# Reading the Surface of a Thiol-Disulfide Oxidoreductase

A tryptophan sits among the leucines and methionines of a largely helical site on our target, a thiol-disulfide oxidoreductase from Betaproteobacteria. Facing it is an 88-residue minibinder with three helices.

Target: MNDALAYPLTVYYDRSCPLCASEMHGLKALDSENRFALVDCSAADFDATLVHEAGIDPAQLMQIIHAQDAAGRWLRGVDVFVQVYAAAGLAPMVRLWSHPRLRPVFDRLYPWIARYRHWLTALGAQHFMHWLMGRLLRRRAKAMVAQSCANAACERRD

Starting binder: QRFNPFQFFFYELVLIFLLIELDDNEDNEEERRRKRKIALEILQGMIEMLLRFAEEAEENGDDDDAEEAYQQAKYYSFVYEEVEDEAQ

Predicted starting complex, target first:
């Protein structure tokens, strides 16, 4: 018996996290067939009735992304992102999150990054990562120029 | 309101790791090609996502958000070209 999902999905997300909210709002804008709907689980008036009936602690919604299909089946973590990217029509991202070699990495790292998402944002972790990437690329560019110059009998002359 | 998907932390961590391994190791050419292919696939996904968001932002009249997304897509396209050029 195949476990086909019943659309639409109800996706519970943390609107108090600006990066999380920006991502989910952007993906929802691409969801032209309305395959999912967003519910802010950080809202003070959030109705956790369905979550409690499923035996899920509402605090877990703030730690790991969750979604429920129209038949009441729950998804969490990476499986939610696979479905949301598919609904947005982003096939390369579906392949990335389902990649056999990367999926175990995403499954292991996602809970930690999600747990510390506010600290990572406050510390400017993305800016440091971009800076580090830039330094690595400049090192590689210099190495490629040096290799090309040696191979092609360097054009520079004294 | 910079567009910056939460998952891009994962993607950049993996990319940095792959770039370091491509720099430091004298592994066989097959392993280097595999690591390069994975990096290019990650970059392609990031670029496509950013372009789709930029197009949607333009349609909604959010020109500042669209411009930020296009600038980020240009950045990752530059990274893509640098990684691809090492295949020669």
């Amino acid at each position: 018996m195949n476990d086909a999902l019943a659309y639409p999905l109800t996706v519970y997300y943390d609107r108090s996290c600006p990066l999380c909210a920006s991502e989910m709002h952007g993906l929802k804008a691409l969801d032209s067939e309305n395959r999912f709907a967003l519910v802010d689980c950080s809202a003070a008036d959030f109705d956790a009735t369905l979550v409690h009936e499923a035996g899920i602690d509402p605090a877990q919604l703030m730690q790991i992304i969750h979604a429920q299909d129209a038949a009441g089946r729950w998804l969490r973590g990476v499986d939610v992102f696979v479905q949301v990217y598919a609904a947005a029509g982003l096939a390369p991202m579906v392949r990335l999150w389902s990649h056999p070699r990367l999926r175990p990495v995403f499954d292991r790292l996602y809970p930690w990054i999600a747990r510390y998402r506010h600290w990572l944002t406050a510390l400017g972790a993305q800016h440091f990562m971009h800076w580090l990437m830039g330094r690595l690329l400049r090192r590689r560019a210099k190495a490629m120029v040096a290799q090309s110059c040696a191979n092609a009998a360097c054009e520079r002359r004294d | 309101q910079r567009f910056n998907p939460f998952q891009f932390f994962f993607y950049e961590l993996v990319l940095i790791f792959l770039l370091i391994e491509l720099d430091d190791n004298e592994d066989n050419e097959e392993e280097r090609r595999r690591k390069r292919k994975i990096a290019l696939e990650i970059l392609q996904g990031m670029i496509e996502m950013l372009l789709r968001f930029a197009e949607e932002a333009e349609e909604n009249g959010d020109d500042d958000d669209a411009e930020e997304a296009y600038q980020q897509a240009k950045y990752y396209s530059f990274v893509y070209e640098e990684v691809e050029d090492e295949a020669q």

Every structure and outcome here comes from computation, and no affinity is measured. Each design makes substitutions in the baseline, the best binder so far.

## Design 1

Q: What happens to predicted affinity when p.Phe9Tyr enters the binder?

A: It falls. Phe9, in helix 1, rests against the target's Ile113, Ala125 and Gln126, while the variant cannot be placed reliably. The added hydroxyl may be hard to accommodate in these mostly nonpolar surroundings.

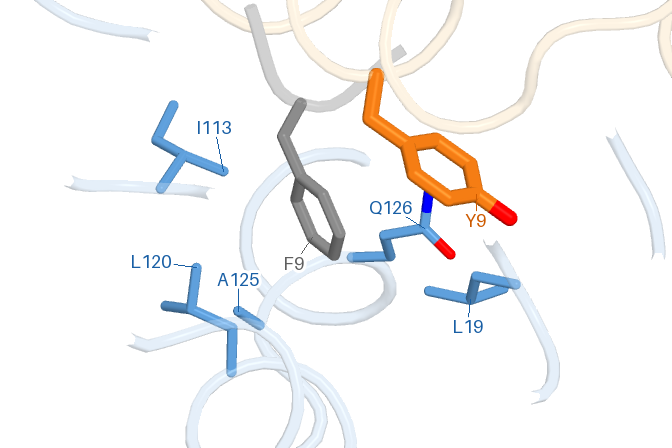
p.Phe9Tyr overlaid on the baseline pose near target Ile113, Ala125 and Gln126, with the old side chain gray, the new one orange and target residues blue. These views use one predicted model apiece and draw its polar contacts as dashes; a bond that most other predictions lack is treated as absent in the text.

## Design 2

Q: Suppose we introduce p.Phe10Ile and p.Tyr76Leu. What happens to modelled binding?

A: It probably weakens. Phe10 lies against the target's Trp97, Leu109, Tyr110 and Ile113, and Tyr76, in helix 3, hydrogen-bonds to target His130. No dependable pose emerges. Losing either the broad ring or the hydroxyl could be responsible.

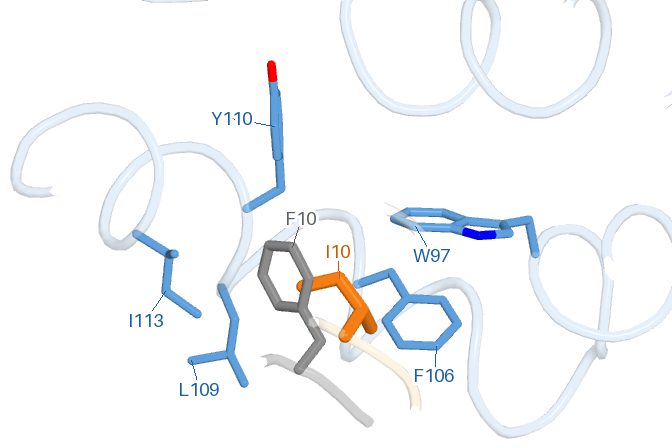
p.Phe10Ile overlaid on the baseline pose beside target Trp97, Leu109, Tyr110 and Ile113.

## Design 3

Q: Can we order p.Phe6Ile with p.Glu56Met without worrying about binding?

A: No, binding is predicted to drop. Phe6 nestles among the target's Leu19, Cys20, Tyr110, Ile113, Ala114 and Arg117, while Glu56, in helix 2, touches target Ala29. Isoleucine may underfill that pocket, but with two changes and an uncertain pose we cannot assign blame.

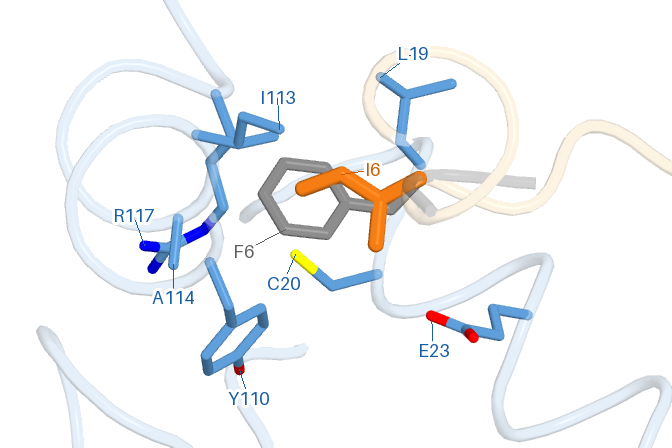
p.Phe6Ile among target Leu19, Cys20, Tyr110 and Ile113.

## Design 4

Q: Were the binder to carry p.Gln7Arg and p.Glu82Phe, how would it fare?

A: Likely worse than the baseline. Gln7 meets the target's Glu23, Phe81 and Trp97, and Glu82 only grazes target Leu137 and Ala141. Arginine might seem a partner for Glu23, yet no convincing arrangement appears. Either larger side chain could crowd the interface.

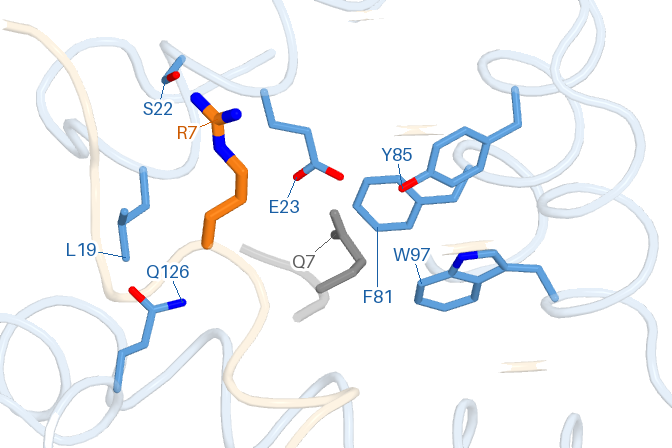
p.Gln7Arg overlaid on the baseline pose near target Glu23, Phe81 and Trp97.

## Design 5

Q: Suppose p.Phe6Leu and p.Ile42Phe are present. Is this a poorer binder?

A: Yes, by prediction. The pair removes the ring from the pocket at target Tyr110 and adds one in helix 2, where Ile42 touches target Leu96. Both positions stay hydrophobic, yet the docking becomes uncertain, suggesting that shape matters at one or both.

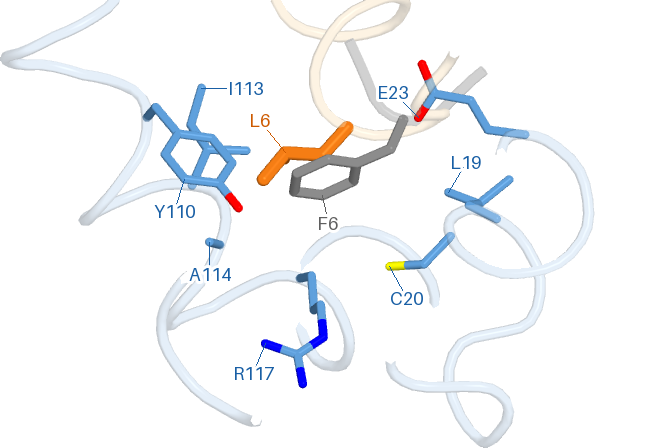
p.Phe6Leu overlaid on the baseline pose near target Leu19, Tyr110 and Ile113.

## Design 6

Q: What do p.Asp24Trp and p.Asp85Tyr do to computed affinity?

A: It falls. Asp24, in a loop, has no lasting target contact, and Asp85 merely brushes target Met144. Two peripheral acids become aromatics, and the model cannot settle on a pose. These sparse contacts do not explain the loss.

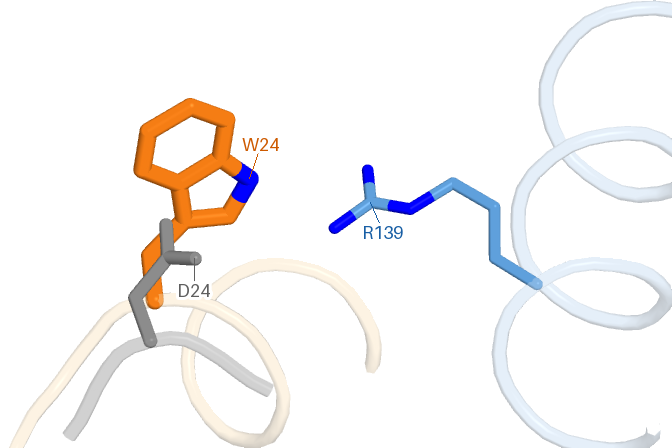
p.Asp24Trp overlaid on the baseline pose near target Arg139.

## Design 7

Q: Suppose we make p.Phe6Lys and p.Tyr76Ser. How should binding respond?

A: It is expected to weaken. Lysine brings a positive charge to Phe6's largely nonpolar pocket, near target Arg117, and serine may be too short to inherit Tyr76's bond to target His130. Without a trustworthy pose, both explanations remain open.

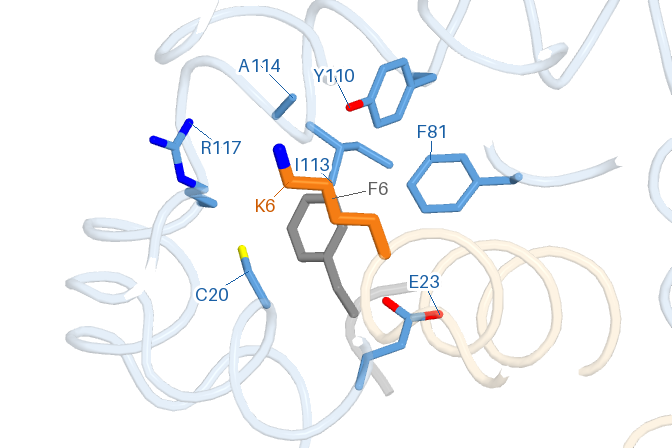
p.Phe6Lys overlaid on the baseline pose beside target Tyr110, Ile113 and Arg117.

## Design 8

Q: Can we order p.Asn4Thr with p.Val79Phe and expect to keep binding?

A: No, predicted binding drops. Asn4, in the opening loop, hydrogen-bonds to target Gln126, and Val79, in helix 3, sits against target Met133 and Leu137. The variant's placement is unresolved. Threonine may miss the bond, or phenylalanine may be too bulky.

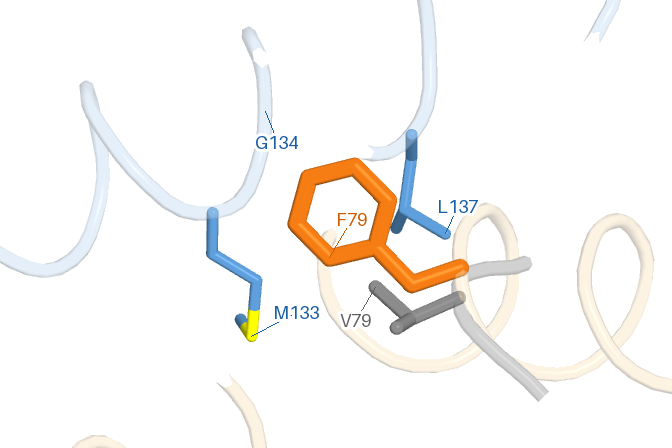
p.Val79Phe beside target Met133, Gly134 and Leu137.

## Design 9

Q: Were the binder to carry p.Asn4Met and p.Tyr11Phe, how would it compare?

A: Likely better than the baseline. Met4 packs against target Gln126 in place of the hydrogen bond. Position 11 gives up its hydrogen bond to target Trp97, but keeps touching Met93, Leu96 and Trp97 and now reaches Phe106. Binder Arg2 also meets target His127.

A plain ring plausibly suits this oily patch, though neither substitution is tested alone. Both enter the baseline.

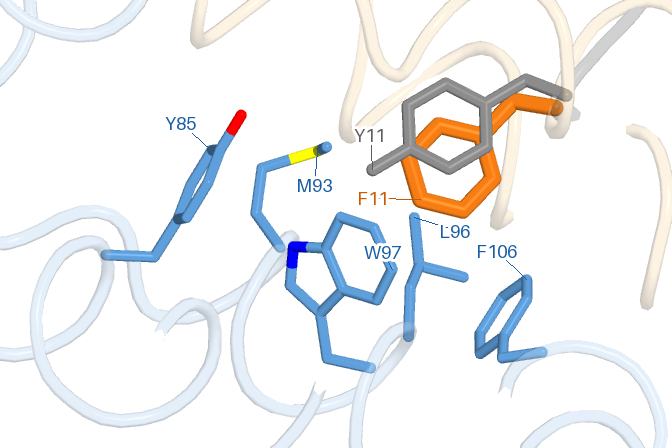
p.Tyr11Phe among target Met93, Leu96, Trp97 and Phe106.

## Design 10

Q: Suppose p.Glu56Met is present by itself. Is the binder poorer?

A: Yes, in the prediction. Glu56 now touches target Ala29 and Leu30, whereas methionine keeps only Leu30. Binder Glu86 also stops packing against target Arg140. This edge position may be exposed enough to favor a charged side chain.

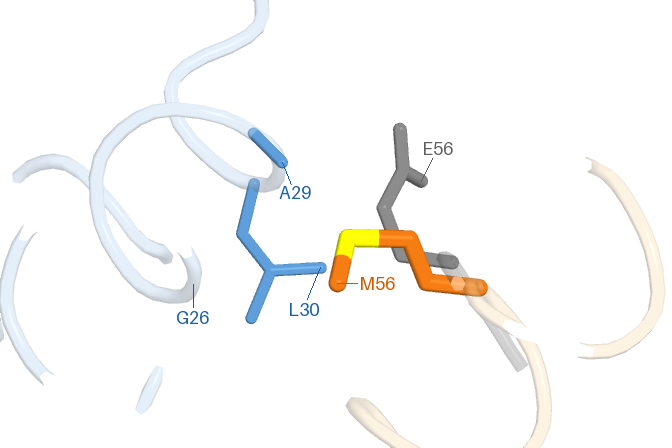
p.Glu56Met near target Gly26, Ala29 and Leu30.

## Design 11

Q: What happens to predicted affinity with p.Pro5Thr and p.Leu13Phe?

A: It rises. Thr5 keeps proline's contact with target Glu23, while position 13 switches from target Met129 to Leu109. Binder Phe6 gains contacts with target Phe81 and Tyr110, although binder Arg2, Glu48 and Glu86 lose packing against target His127, Pro92 and Arg140, respectively.

A larger ring or a freer loop may seat helix 1 better, and we cannot separate the two. Both are carried forward.

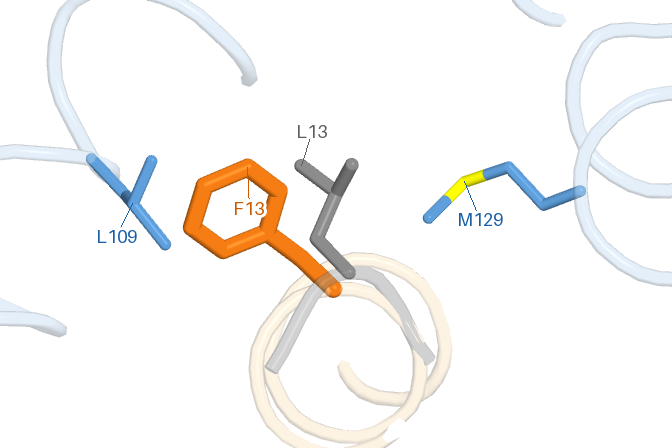
p.Leu13Phe with target Leu109 and Met129.

## Design 12

Q: Suppose p.Phe6Val and p.Asp23Glu are introduced. What becomes of modelled binding?

A: It weakens greatly. Of Phe6's whole pocket, valine touches only target Leu19, and binder Phe10 loses target Trp97 and Tyr110. The binder's longer acid shifts its salt bridge from target Arg140 to Arg139. New contacts, including a bridge from binder Glu31 to target Arg101, do not compensate.

The emptied pocket is the likelier cause, though Phe6 is never changed alone.

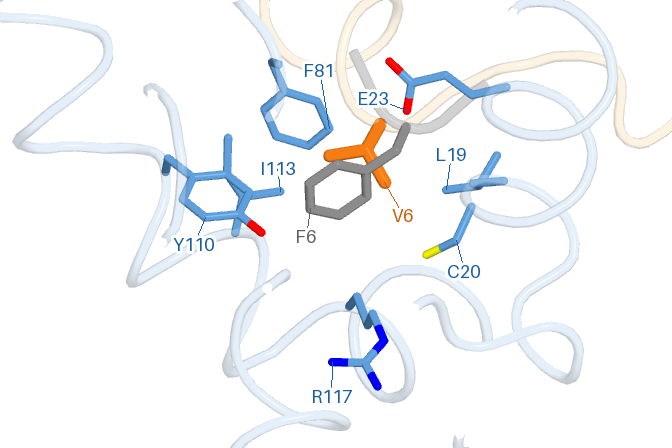
p.Phe6Val amid target Leu19, Phe81, Tyr110 and Ile113.

## Design 13

Q: Can we order p.Leu15Thr with p.Arg52Glu without risking binding?

A: No, predicted binding drops sharply. Leu15 covers target Met133, while Arg52, in helix 2, hydrogen-bonds to the backbone of target Ala88 and Gly89 and leans on Leu90. No credible pose results. Threonine offers less nonpolar surface, and glutamate cannot donate those bonds, so either could contribute.

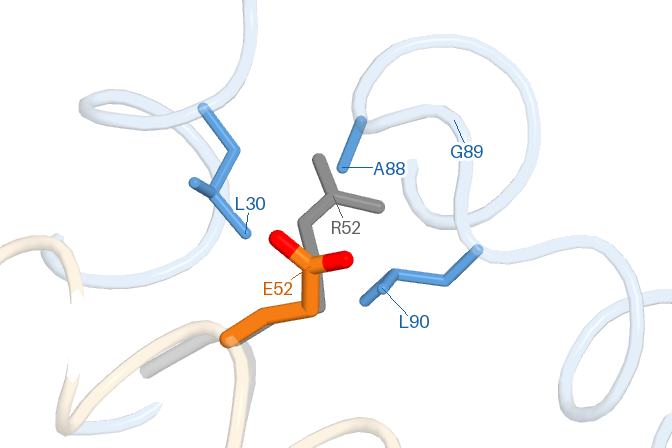
p.Arg52Glu near target Ala88, Gly89 and Leu90.

## Design 14

Q: Were the binder to carry p.Ile16Val, how would it fare?

A: Likely worse than the baseline. Valine, one carbon smaller, keeps target Met129, Leu132 and Leu136 but loses Met133. Binder Glu12 also loses Met133, and binder Phe53 loses target Leu27. Despite new packing by binder Phe13 and Asp23, the shorter side chain seems to fit this hydrophobic face less snugly.

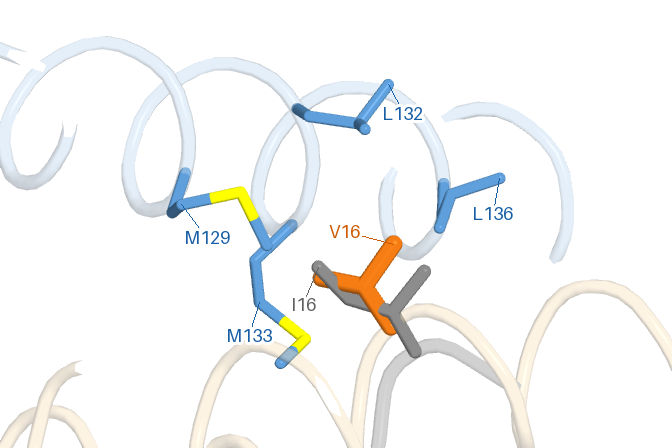
p.Ile16Val against target Met129, Leu132, Met133 and Leu136.

## Design 15

Q: Suppose p.Ile38Arg is present. Does the binder become poorer?

A: Yes, far poorer by prediction. Ile38, in helix 2, rests on target Leu102, and the variant finds no reliable position. Arginine would put a charge on that nonpolar contact and might repel target Arg101, which is already close to binder Arg34.

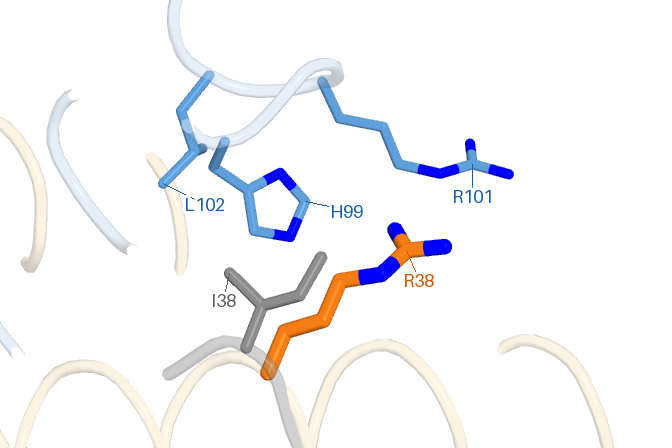
p.Ile38Arg overlaid on the baseline pose near target His99, Arg101 and Leu102.

## Design 16

Q: What does p.Phe9His do to computed affinity?

A: It falls steeply. In this baseline, Phe9 is surrounded by the target's Leu19, Ile113, Leu120, Ala125, Gln126 and Met129. With histidine, the pose is in doubt. Tyrosine also loses ground here, so the pocket appears to disfavor polar atoms even on an aromatic ring.

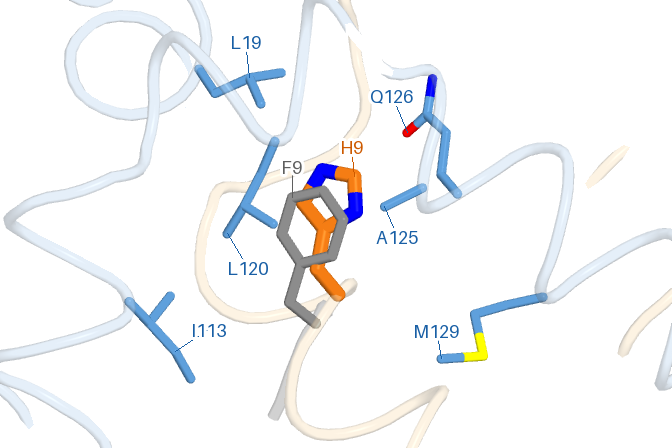
p.Phe9His among target Leu19, Ile113, Leu120 and Met129.

## Design 17

Q: Suppose we introduce p.Gln7Ser. What happens to predicted binding?

A: It improves. Like Gln7 in the baseline, serine hydrogen-bonds to target Tyr85 and touches Trp97. It also hydrogen-bonds to target Glu23 through both side chain and backbone, and binder Phe6 adds another backbone bond to Glu23. Elsewhere the packing shuffles, with binder Leu19 replacing Ile16 against target Leu136.

The small side chain plausibly lets the acid approach the start of helix 1, where backbone amides lack partners. We keep this substitution.

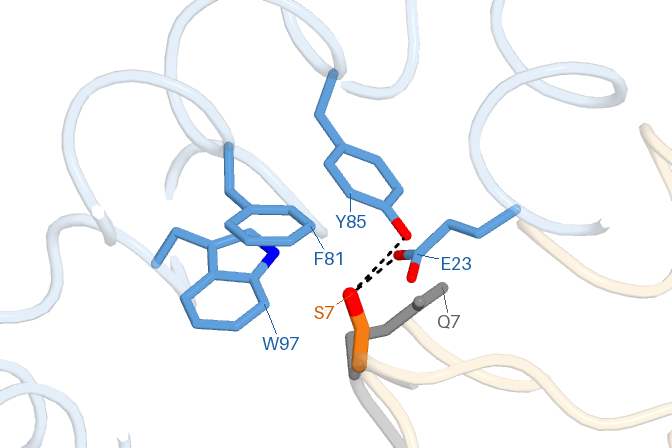
p.Gln7Ser with target Glu23, Phe81, Tyr85 and Trp97.

## What the target asks of a binder

Design 17 is the best overall, carrying p.Asn4Met, p.Pro5Thr, p.Gln7Ser, p.Tyr11Phe and p.Leu13Phe. Its interface is modelled with confidence, and it is predicted to bind far better than the starting design.

Final binder: QRFMTFSFFFFEFVLIFLLIELDDNEDNEEERRRKRKIALEILQGMIEMLLRFAEEAEENGDDDDAEEAYQQAKYYSFVYEEVEDEAQ

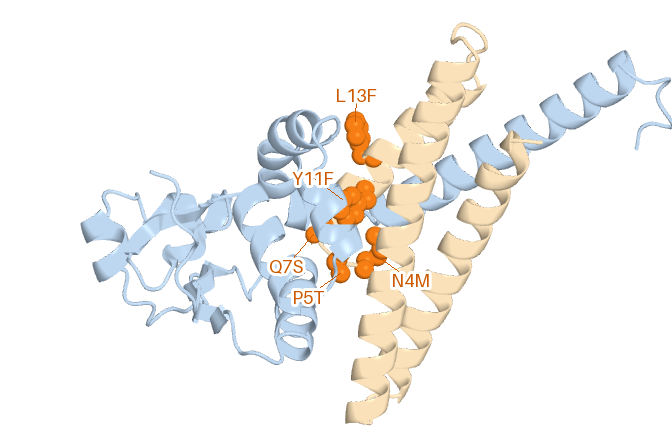
The final complex, with the target pale blue, the binder pale orange and side chains that differ from the start as orange spheres.

The predictions favor a nonpolar, aromatic face on helix 1. Binder Phe6 and Phe9 fill pockets around target Ile113, Phe10 and Phe11 meet target Trp97 and Phe106, and Phe13 covers target Leu109. They also favor serine at binder position 7, bonding to target Glu23 and Tyr85.

Around this core, they support keeping binder Ile16 against target Met129 and Leu132, Ile38 against target Leu102, and Glu56 at the edge. Binder Leu15, Arg52, Tyr76 and Val79 seem worth retaining too, although that evidence, like that for Phe6, Phe10, Phe11 and Phe13, comes from paired substitutions.

The changes to avoid, on these predictions, are polar rings at binder position 9, a shorter side chain at 16, positive charge at 38 and, less certainly, loss of the rings at 6 and 10.